The target is a saposin B-type domain-containing protein from Chitinophaga, possibly a single domain of it.

Target sequence: MEITFHILLHLKTMDGHENFGKFCMGHDREAAESIFHQLKGNSNVTDQCGLCLEFIEMHDNLPYNIRLMSCTLDQLAENVKIITKETFKRFAV

Starting nanobody binder, numbered sequentially along the chain: QVQLQESGGGLVQAGGSLRLSCAVSGISASLLAVYWYRQAPGKQRELVAIIRRLAPPAYADSAKGRFTISRDNTKNTVYLQMDNLKPEDTAVYYCNADRQGTQYWGQGTQVTVSS

Predicted complex (target, then binder):
């Protein structure tokens, strides 16, 4: 069926982590993984992670191959720039 | 060293219940995404349920409303509660864990549902 890649943004609240944003990275595993590897943060994610990025491979509506990264607010801003620039390069070419 | 061991399979009548366990050693289960897969004879292995760190569990359509995945961090164990079992649920059930790209598999536990 269809396989798509996503980067989800999670914020820790009193009730646990809540998703507050999602980037659709398309169907190309290598391109999506390359972008995720450029992002700034710490792959050693603890339960105290305030801001977390989740890279997921979706098969239809089910998540597979999950990767996590924690980051600071400043790193989140830089990561959004990276994701946006790399996505624009793929479509502008 | 991360290891997974399934247990709790067996023979059960249709309409019955079983609880599968996936005991995790070598790492806290809270640091993993844990999947339950199943494979019936002659069929491809299919995802049944997943519990992940930052979101509620997800279920395949065949499991929704009947199966519940949960994690007990004090026992370092992930469970699959299977209710209202049907003959078509007959399969070997595997737990699988993913830690940032590294996958671990259990050996599987047989579930047989008789009519």
């Amino acid at each position: 069926m269809e396989i798509t890649f996503h980067i989800l943004l999670h914020l820790k609240t009193m009730d646990g982590h809540e998703n507050f944003g999602k980037f659709c990275m398309g169907h190309d595993r290598e391109a999506a993984e390359s972008i995720f590897h450029q992002l700034k943060g710490n792959s050693n994610v603890t339960d105290q992670c305030g801001l977390c990025l989740e890279f997921i491979e979706m098969h239809d509506n089910l998540p597979y191959n999950i990767r996590l990264m924690s980051c600071t607010l400043d790193q989140l801003a830089e990561n959004v720039k990276i994701i946006t620039k790399e996505t624009f390069k793929r479509f502008a070419v | 060293q991360v290891q997974l061991q399934e247990s709790g399979g067996g023979l059960v009548q249709a309409g019955g219940s079983l609880r599968l366990s996936c005991a995790v050693s070598g790492i806290s289960a809270s640091l993993l995404a844990v999947y339950w897969y199943r494979q019936a004879p002659g069929k491809q292995r299919e995802l049944v349920a997943i519990i992940r760190r930052l979101a509620p569990p997800a279920y395949a359509d065949s499991a929704k409303g009947r199966f519940t995945i949960s994690r007990d961090n004090t026992k370092n164990t992930v469970y699959l509660q299977m209710d209202n079992l049907k003959p078509e649920d007959t399969a070997v059930y595997y737990c699988n864990a993913d830690r940032q790209g590294t996958q671990y598999w259990g050996q599987g536990t047989q579930v047989t549902v008789s009519s």

All structures and binding outcomes described here are computer predictions, not measurements.

The first candidate carries L54H in CDR2, where the binder's Leu54 rests against target His10, His17, Cys52 and Leu68. Against the starting design, it is predicted to lose heavily on affinity, and it is dropped. No reliable bound arrangement emerges. A polar imidazole probably suits this partly hydrophobic patch less well than leucine does.

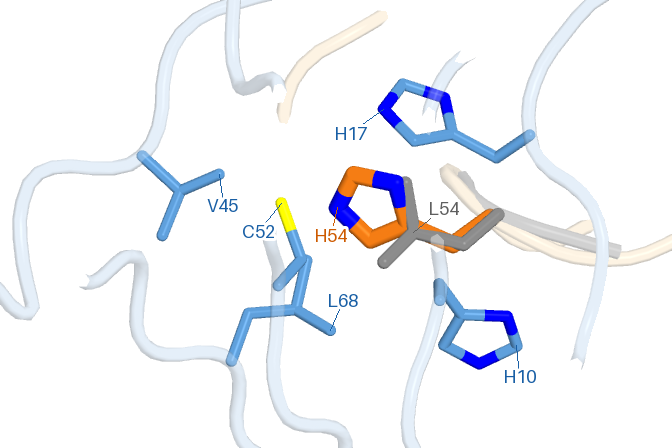
L54H overlaid on the earlier design's pose near target His10, His17, Cys52 and Leu68, with the old side chain gray, the new one orange and target residues blue. These views use one predicted model apiece and draw its polar contacts as dashes; a bond that most other predictions lack is treated as absent in the text.

The next candidate combines L31R/I50V/L54F. Binder Leu31 in CDR1 grazes target Val45, Ile50 in CDR2 lies against target Pro63, and Leu54 occupies the patch just described. Modelled binding is stronger than in the starting design, and all three changes are kept. Arg31 hydrogen-bonds to target Asn44 and the Val45 backbone, Val50 retains the Pro63 contact, and Phe54 extends leucine's contacts to Val45. Binder Tyr35 gains a hydrogen bond to the target Ile66 backbone, while binder Gln100 lets go of target Ser43 and Leu68. Fuller hydrophobic packing and new polar contacts may each contribute.

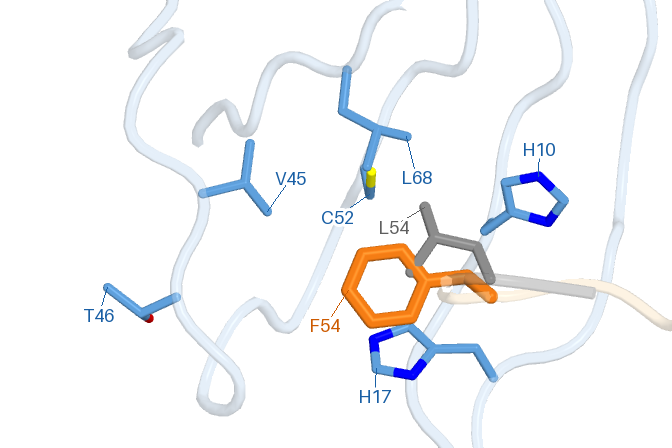
L54F beside target His10, His17, Val45, Cys52 and Leu68.

A33V enlarges a CDR1 alanine that contacts target Ile66. Predicted binding improves, and this becomes the best design so far. Val33 touches the same residue, and binder Arg31 loses its hydrogen bond to target Asn44. The contacts reveal no new partner, but the branched side chain plausibly fits more snugly against the isoleucine.

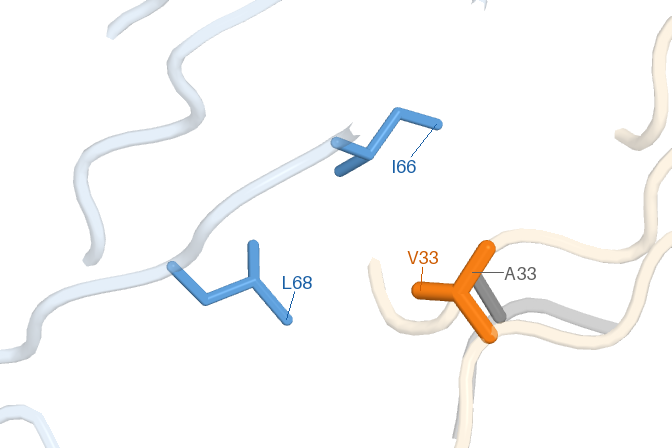
A33V with target Ile66 and Leu68.

Y35T/R52Y/Y59F alters CDR1 and CDR2 together. Binder Tyr35 lies against target Tyr64 and hydrogen-bonds to the Asn65 and Ile66 backbone, Arg52 pairs with target Glu54 and contacts Ile66, and Tyr59 only brushes target Leu62. These changes are expected to make binding much weaker and are discarded. The complex cannot be modelled with confidence. Removing both the Tyr35 contacts and a salt bridge is a likely cause, although their shares are unknown.

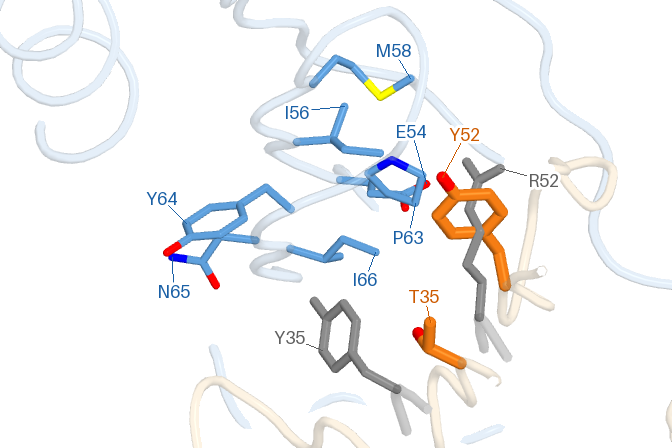
R52Y and Y35T near target Glu54, Pro63, Tyr64, Asn65 and Ile66.

Y35L replaces only that binder tyrosine, with its ring on target Tyr64 and its hydrogen bonds to the neighboring backbone. Against the best design so far, the candidate falls far behind in predicted affinity and is set aside. Leu35 makes only glancing contact with target Pro63 and Tyr64. Hydrophobicity alone seems insufficient here, since leucine has neither the ring's reach nor its hydroxyl.

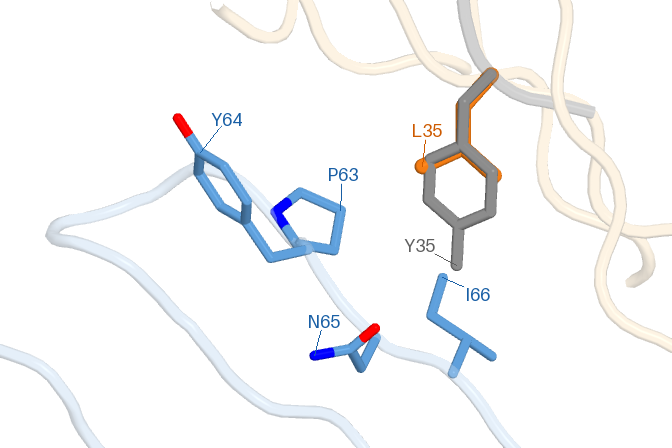
Y35L beside target Pro63, Tyr64, Asn65 and Ile66.

R53L/D98N/G101V spans CDR2 and CDR3. At this stage binder Arg53 contacts target Val45 and Leu68, hydrogen-bonds to the Val45 backbone and forms a salt bridge with Asp47, while binder Asp98 and Gly101 have no stable partners. The computed interaction is stronger than in the best design so far, and the changes are carried forward.

Leu53 settles against target Thr46, Asp47 and Leu68. Asn98 contacts target Asn65 and hydrogen-bonds to the Ile66 backbone, and Val101 skims target Arg67. Binder Ser30 exchanges its earlier hydrogen bond to target Asp47 for a backbone-to-backbone one, Val33 reaches target Leu68, and the Phe54 backbone bonds to target His10. A closer overall fit may outweigh the lost salt bridge, but no single change can be credited.

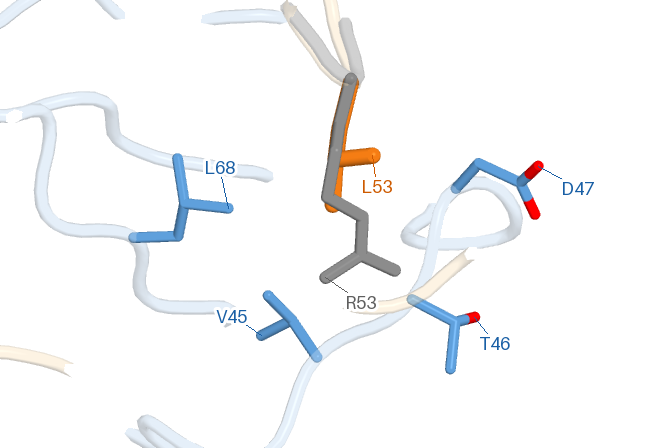
R53L with target Val45, Thr46, Asp47 and Leu68.

In L53S/Y59K/V101G, the replaced binder residues are Leu53, seated on target Thr46, Asp47 and Leu68, and Tyr59 and Val101, which lightly touch target Leu62 and Arg67 respectively. Predicted binding deteriorates sharply, and the candidate is dropped. No dependable pose is found. Leu53 has the most substantial contacts of the three, so shrinking it to a small polar residue is a plausible, unproven cause.

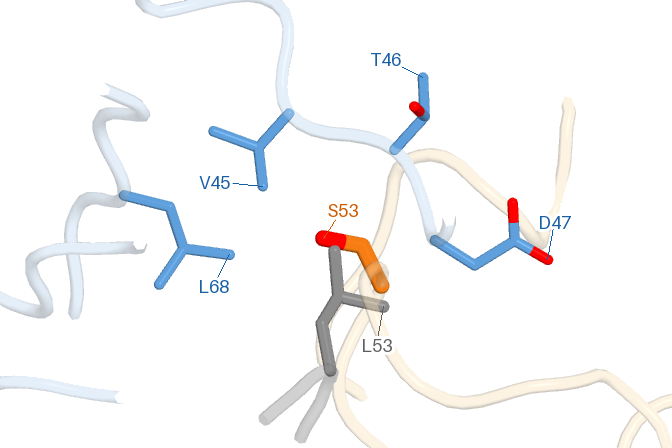
L53S near target Val45, Thr46, Asp47 and Leu68.

Y35V puts a short, branched side chain in place of the binder tyrosine that engages target Tyr64, Asn65 and Ile66. The change is expected to weaken binding and is not kept. Val35 has no lasting target contact, again suggesting that the ring and hydroxyl matter. A salt bridge appears between binder Arg71 and target Asp47, but the contacts do not establish why valine costs less than leucine.

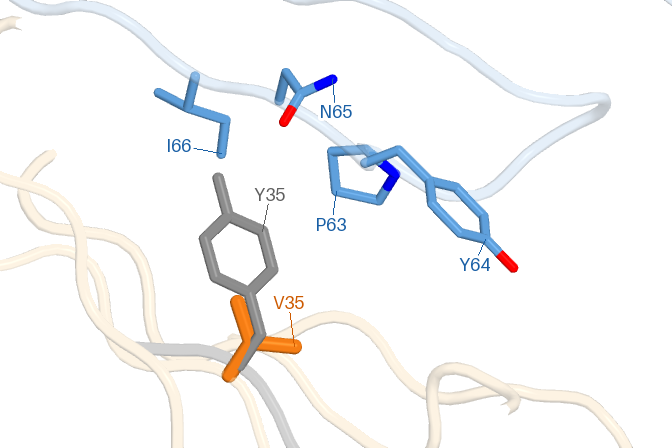
Y35V beside target Pro63, Tyr64, Asn65 and Ile66.

The following candidate carries S30R/R31H/F54N. Binder Ser30 bonds backbone to backbone with target Asp47, and Arg31 engages target Asn44 and Thr46. Phe54 hydrogen-bonds to target His10 through its backbone and lies among His10, His17, Val45, Cys49, Cys52 and Leu68. The candidate trails the best design so far by a wide margin in predicted affinity and is discarded.

Arg30 forms a salt bridge with target Asp47, His31 contacts Thr46 and Asp47, and binder Gln100 bonds to target Ser43. Asn54 retains only the target histidines, hydrogen-bonding to His17. Binder Val33 also leaves target Leu68, and binder Tyr35 and Tyr37 leave target Tyr64. The new polar contacts apparently cannot replace so much packing.

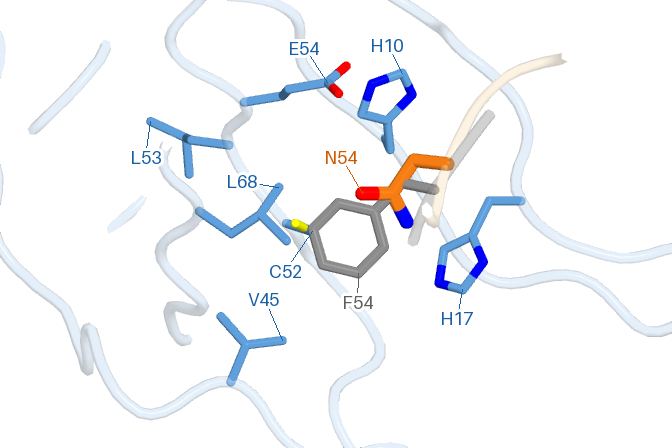
F54N with target His10, His17, Val45, Cys52 and Leu68.

V33R/V50P/Y59I replaces binder Val33, which contacts target Ile66 and Leu68, Val50, which rests on target Pro63, and Tyr59, at the edge of target Leu62. Modelled binding is much weaker than in the best design so far, which stands. Arg33 keeps the Ile66 contact and pairs with target Glu54, but Pro50 and Ile59 find no steady partners. The binder shifts, forming new contacts with target Pro63 and Asp15, while its Tyr35 loses target Tyr64 and the adjacent backbone. The long arginine may crowd the interface, or proline may distort the binder's strand.

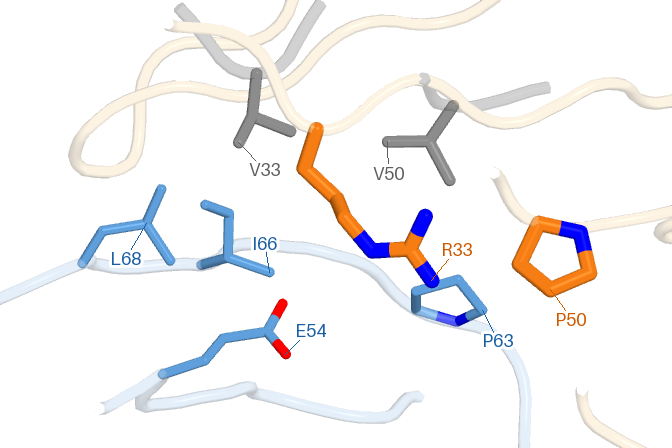
V33R and V50P near target Glu54, Pro63, Ile66 and Leu68.

L53F introduces a ring where binder Leu53 meets target Thr46, Asp47 and Leu68. Predicted binding declines, and leucine is retained. Phe53 adds contact with target Val45, and binder Arg71 pairs with target Asp47. However, the backbone hydrogen bonds from binder Ser30 to target Asp47 and from binder Phe54 to target His10 disappear. The bulkier side chain probably holds the loops slightly away from the target.

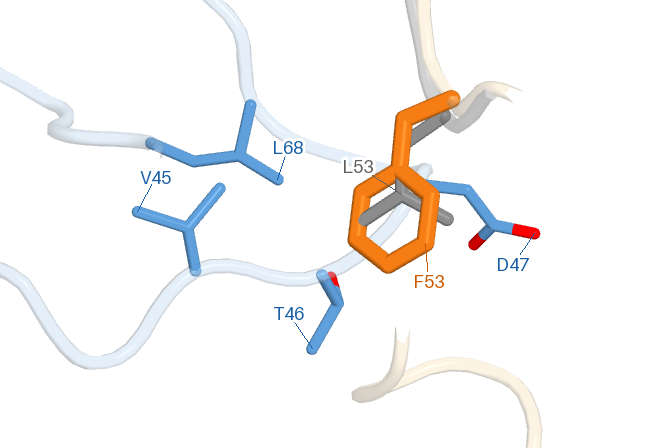
L53F beside target Val45, Thr46, Asp47 and Leu68.

L53G/F54N/N98Y replaces the binder's hydrophobic CDR2 pair, which covers the target from Asp47 across Leu68 to His10 and His17, along with Asn98, which engages target Asn65 and Ile66. Binding is expected to be far weaker, and the changes are dropped. No convincing complex is obtained. Losing the adjacent hydrophobic side chains could account for this, though Tyr98 may contribute.

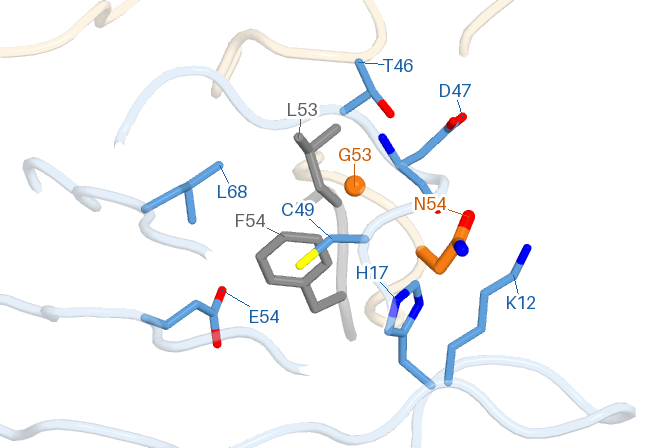
F54N and L53G overlaid on the earlier design's pose near target His17, Thr46, Asp47, Cys49 and Leu68.

S30D/N98D/Q100H involves binder residues that hydrogen-bond to the target backbone: Ser30 at Asp47, Asn98 at Ile66 and Gln100 at Leu68. Against the best design so far, the candidate loses on predicted affinity and is set aside. Asp30 keeps the backbone bond but brings a negative charge close to target Asp47. Asp98 turns to a salt bridge with target Arg67, His100 bonds to and rests on target Ser43, and binder Phe54 loses its hydrogen bond to target His10. Either charge repulsion or the loss of backbone bonds could be responsible.

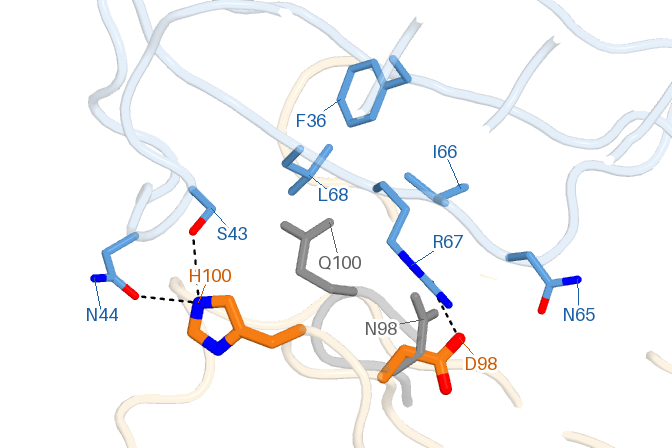
Q100H and N98D with target Ser43, Asn65, Ile66, Arg67 and Leu68.

S30K/L53K/Y59L replaces binder Ser30 and Leu53, both in contact with target Asp47, and Tyr59, which grazes target Leu62. The computed interaction is much weaker than in the best design so far, and the candidate is discarded. Neither lysine forms a salt bridge: Lys30 merely brushes Asp47, and Lys53 lies along target Val45, Thr46 and Leu68. Leu59 remains marginal. Binder Gln100 gains a bond to the target Ser43 backbone, but Arg31 leaves target Thr46 and Phe54 loses its bond to target His10. The added charges seem to disturb the fit without gaining a partner.

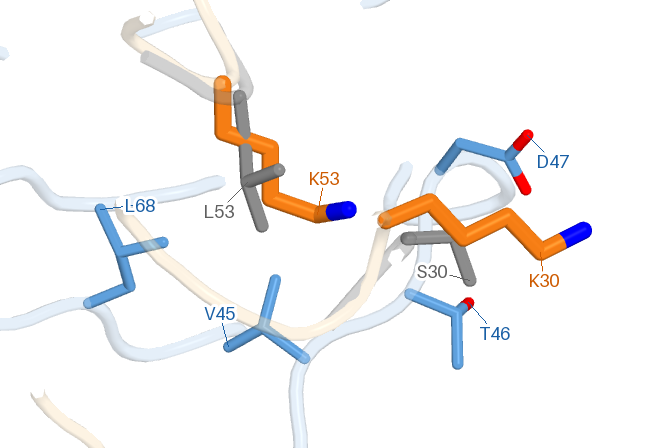
L53K and S30K near target Val45, Thr46, Asp47 and Leu68.

V33N/F54L/Q103D alters binder Val33 on target Ile66 and Leu68, Phe54 in the patch beside target His10, and Gln103 in CDR3, which hydrogen-bonds to target Asn65. Predicted binding deteriorates, and the changes are not kept. Asn33 contacts only Ile66, Leu54 misses target Val45, Cys49 and the hydrogen bond to His10, and Asp103 has no stable partner. Binder Ser30, Asn98 and Gln100 lose their bonds to the target backbone, although Gln100 finds target Ser43 and Arg52 reaches target Pro63. The cost is probably spread over several sites.

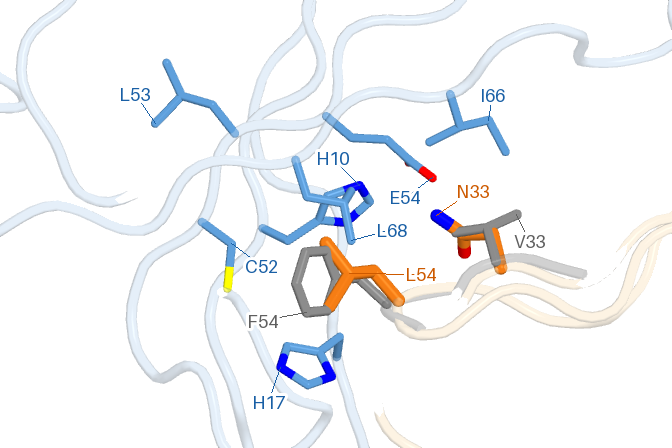
F54L and V33N with target His10, His17, Cys52, Ile66 and Leu68.

S30D alone replaces the binder serine whose backbone bonds to that of target Asp47. It is expected to make little difference to binding, and serine is retained. The backbone bond survives despite the neighboring like charges. The loss with S30D/N98D/Q100H therefore more likely involves its CDR3 changes.

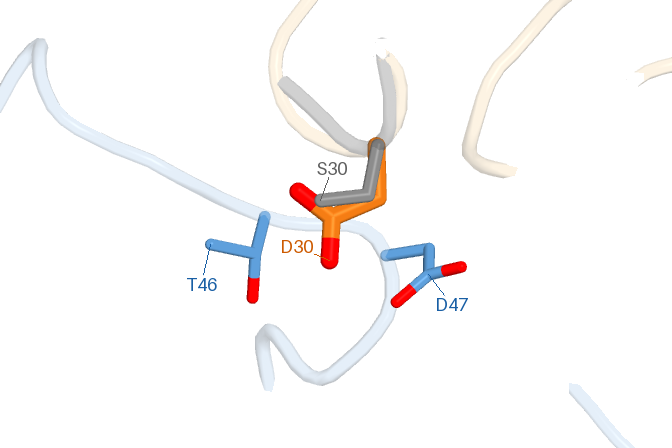
S30D beside target Thr46 and Asp47.

The best design overall carries L31R/A33V/I50V/R53L/L54F/D98N/G101V. It has a confidently modelled interface and is predicted to bind far better than the starting design.

Final sequence: QVQLQESGGGLVQAGGSLRLSCAVSGISASRLVVYWYRQAPGKQRELVAVIRLFAPPAYADSAKGRFTISRDNTKNTVYLQMDNLKPEDTAVYYCNANRQVTQYWGQGTQVTVSS

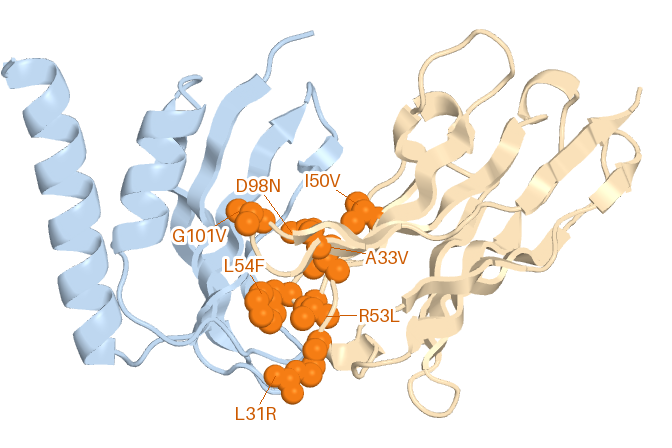
The final complex, with the target pale blue, the binder pale orange and side chains that differ from the start as orange spheres.

The predictions favor a binder that combines well-fitted hydrophobic side chains with hydrogen bonds to the target backbone. The clearest preferences are tyrosine at binder position 35, for target Tyr64 and the Asn65 and Ile66 backbone, and valine over alanine at 33, against target Ile66. Position 54 favors a large nonpolar residue, phenylalanine in the best design, among target His10, His17, Val45, Cys52 and Leu68. Position 53 favors leucine over the bulkier phenylalanine.

Less firmly, because they were changed only in groups, the predictions support binder Arg31 at target Asn44, Val50 on target Pro63, Arg52 opposite target Glu54, and neutral amides at 98, 100 and 103 along target Asn65 to Leu68. Binder framework residues Tyr37 and Leu47 also contact target Tyr64 but were never varied. Binder position 30 works through its backbone and tolerates aspartate. The predictions disfavor aliphatic replacements at 35, polar residues at 54, very small or oversized residues at 53, and new salt bridges that come at the expense of packing or backbone hydrogen bonds.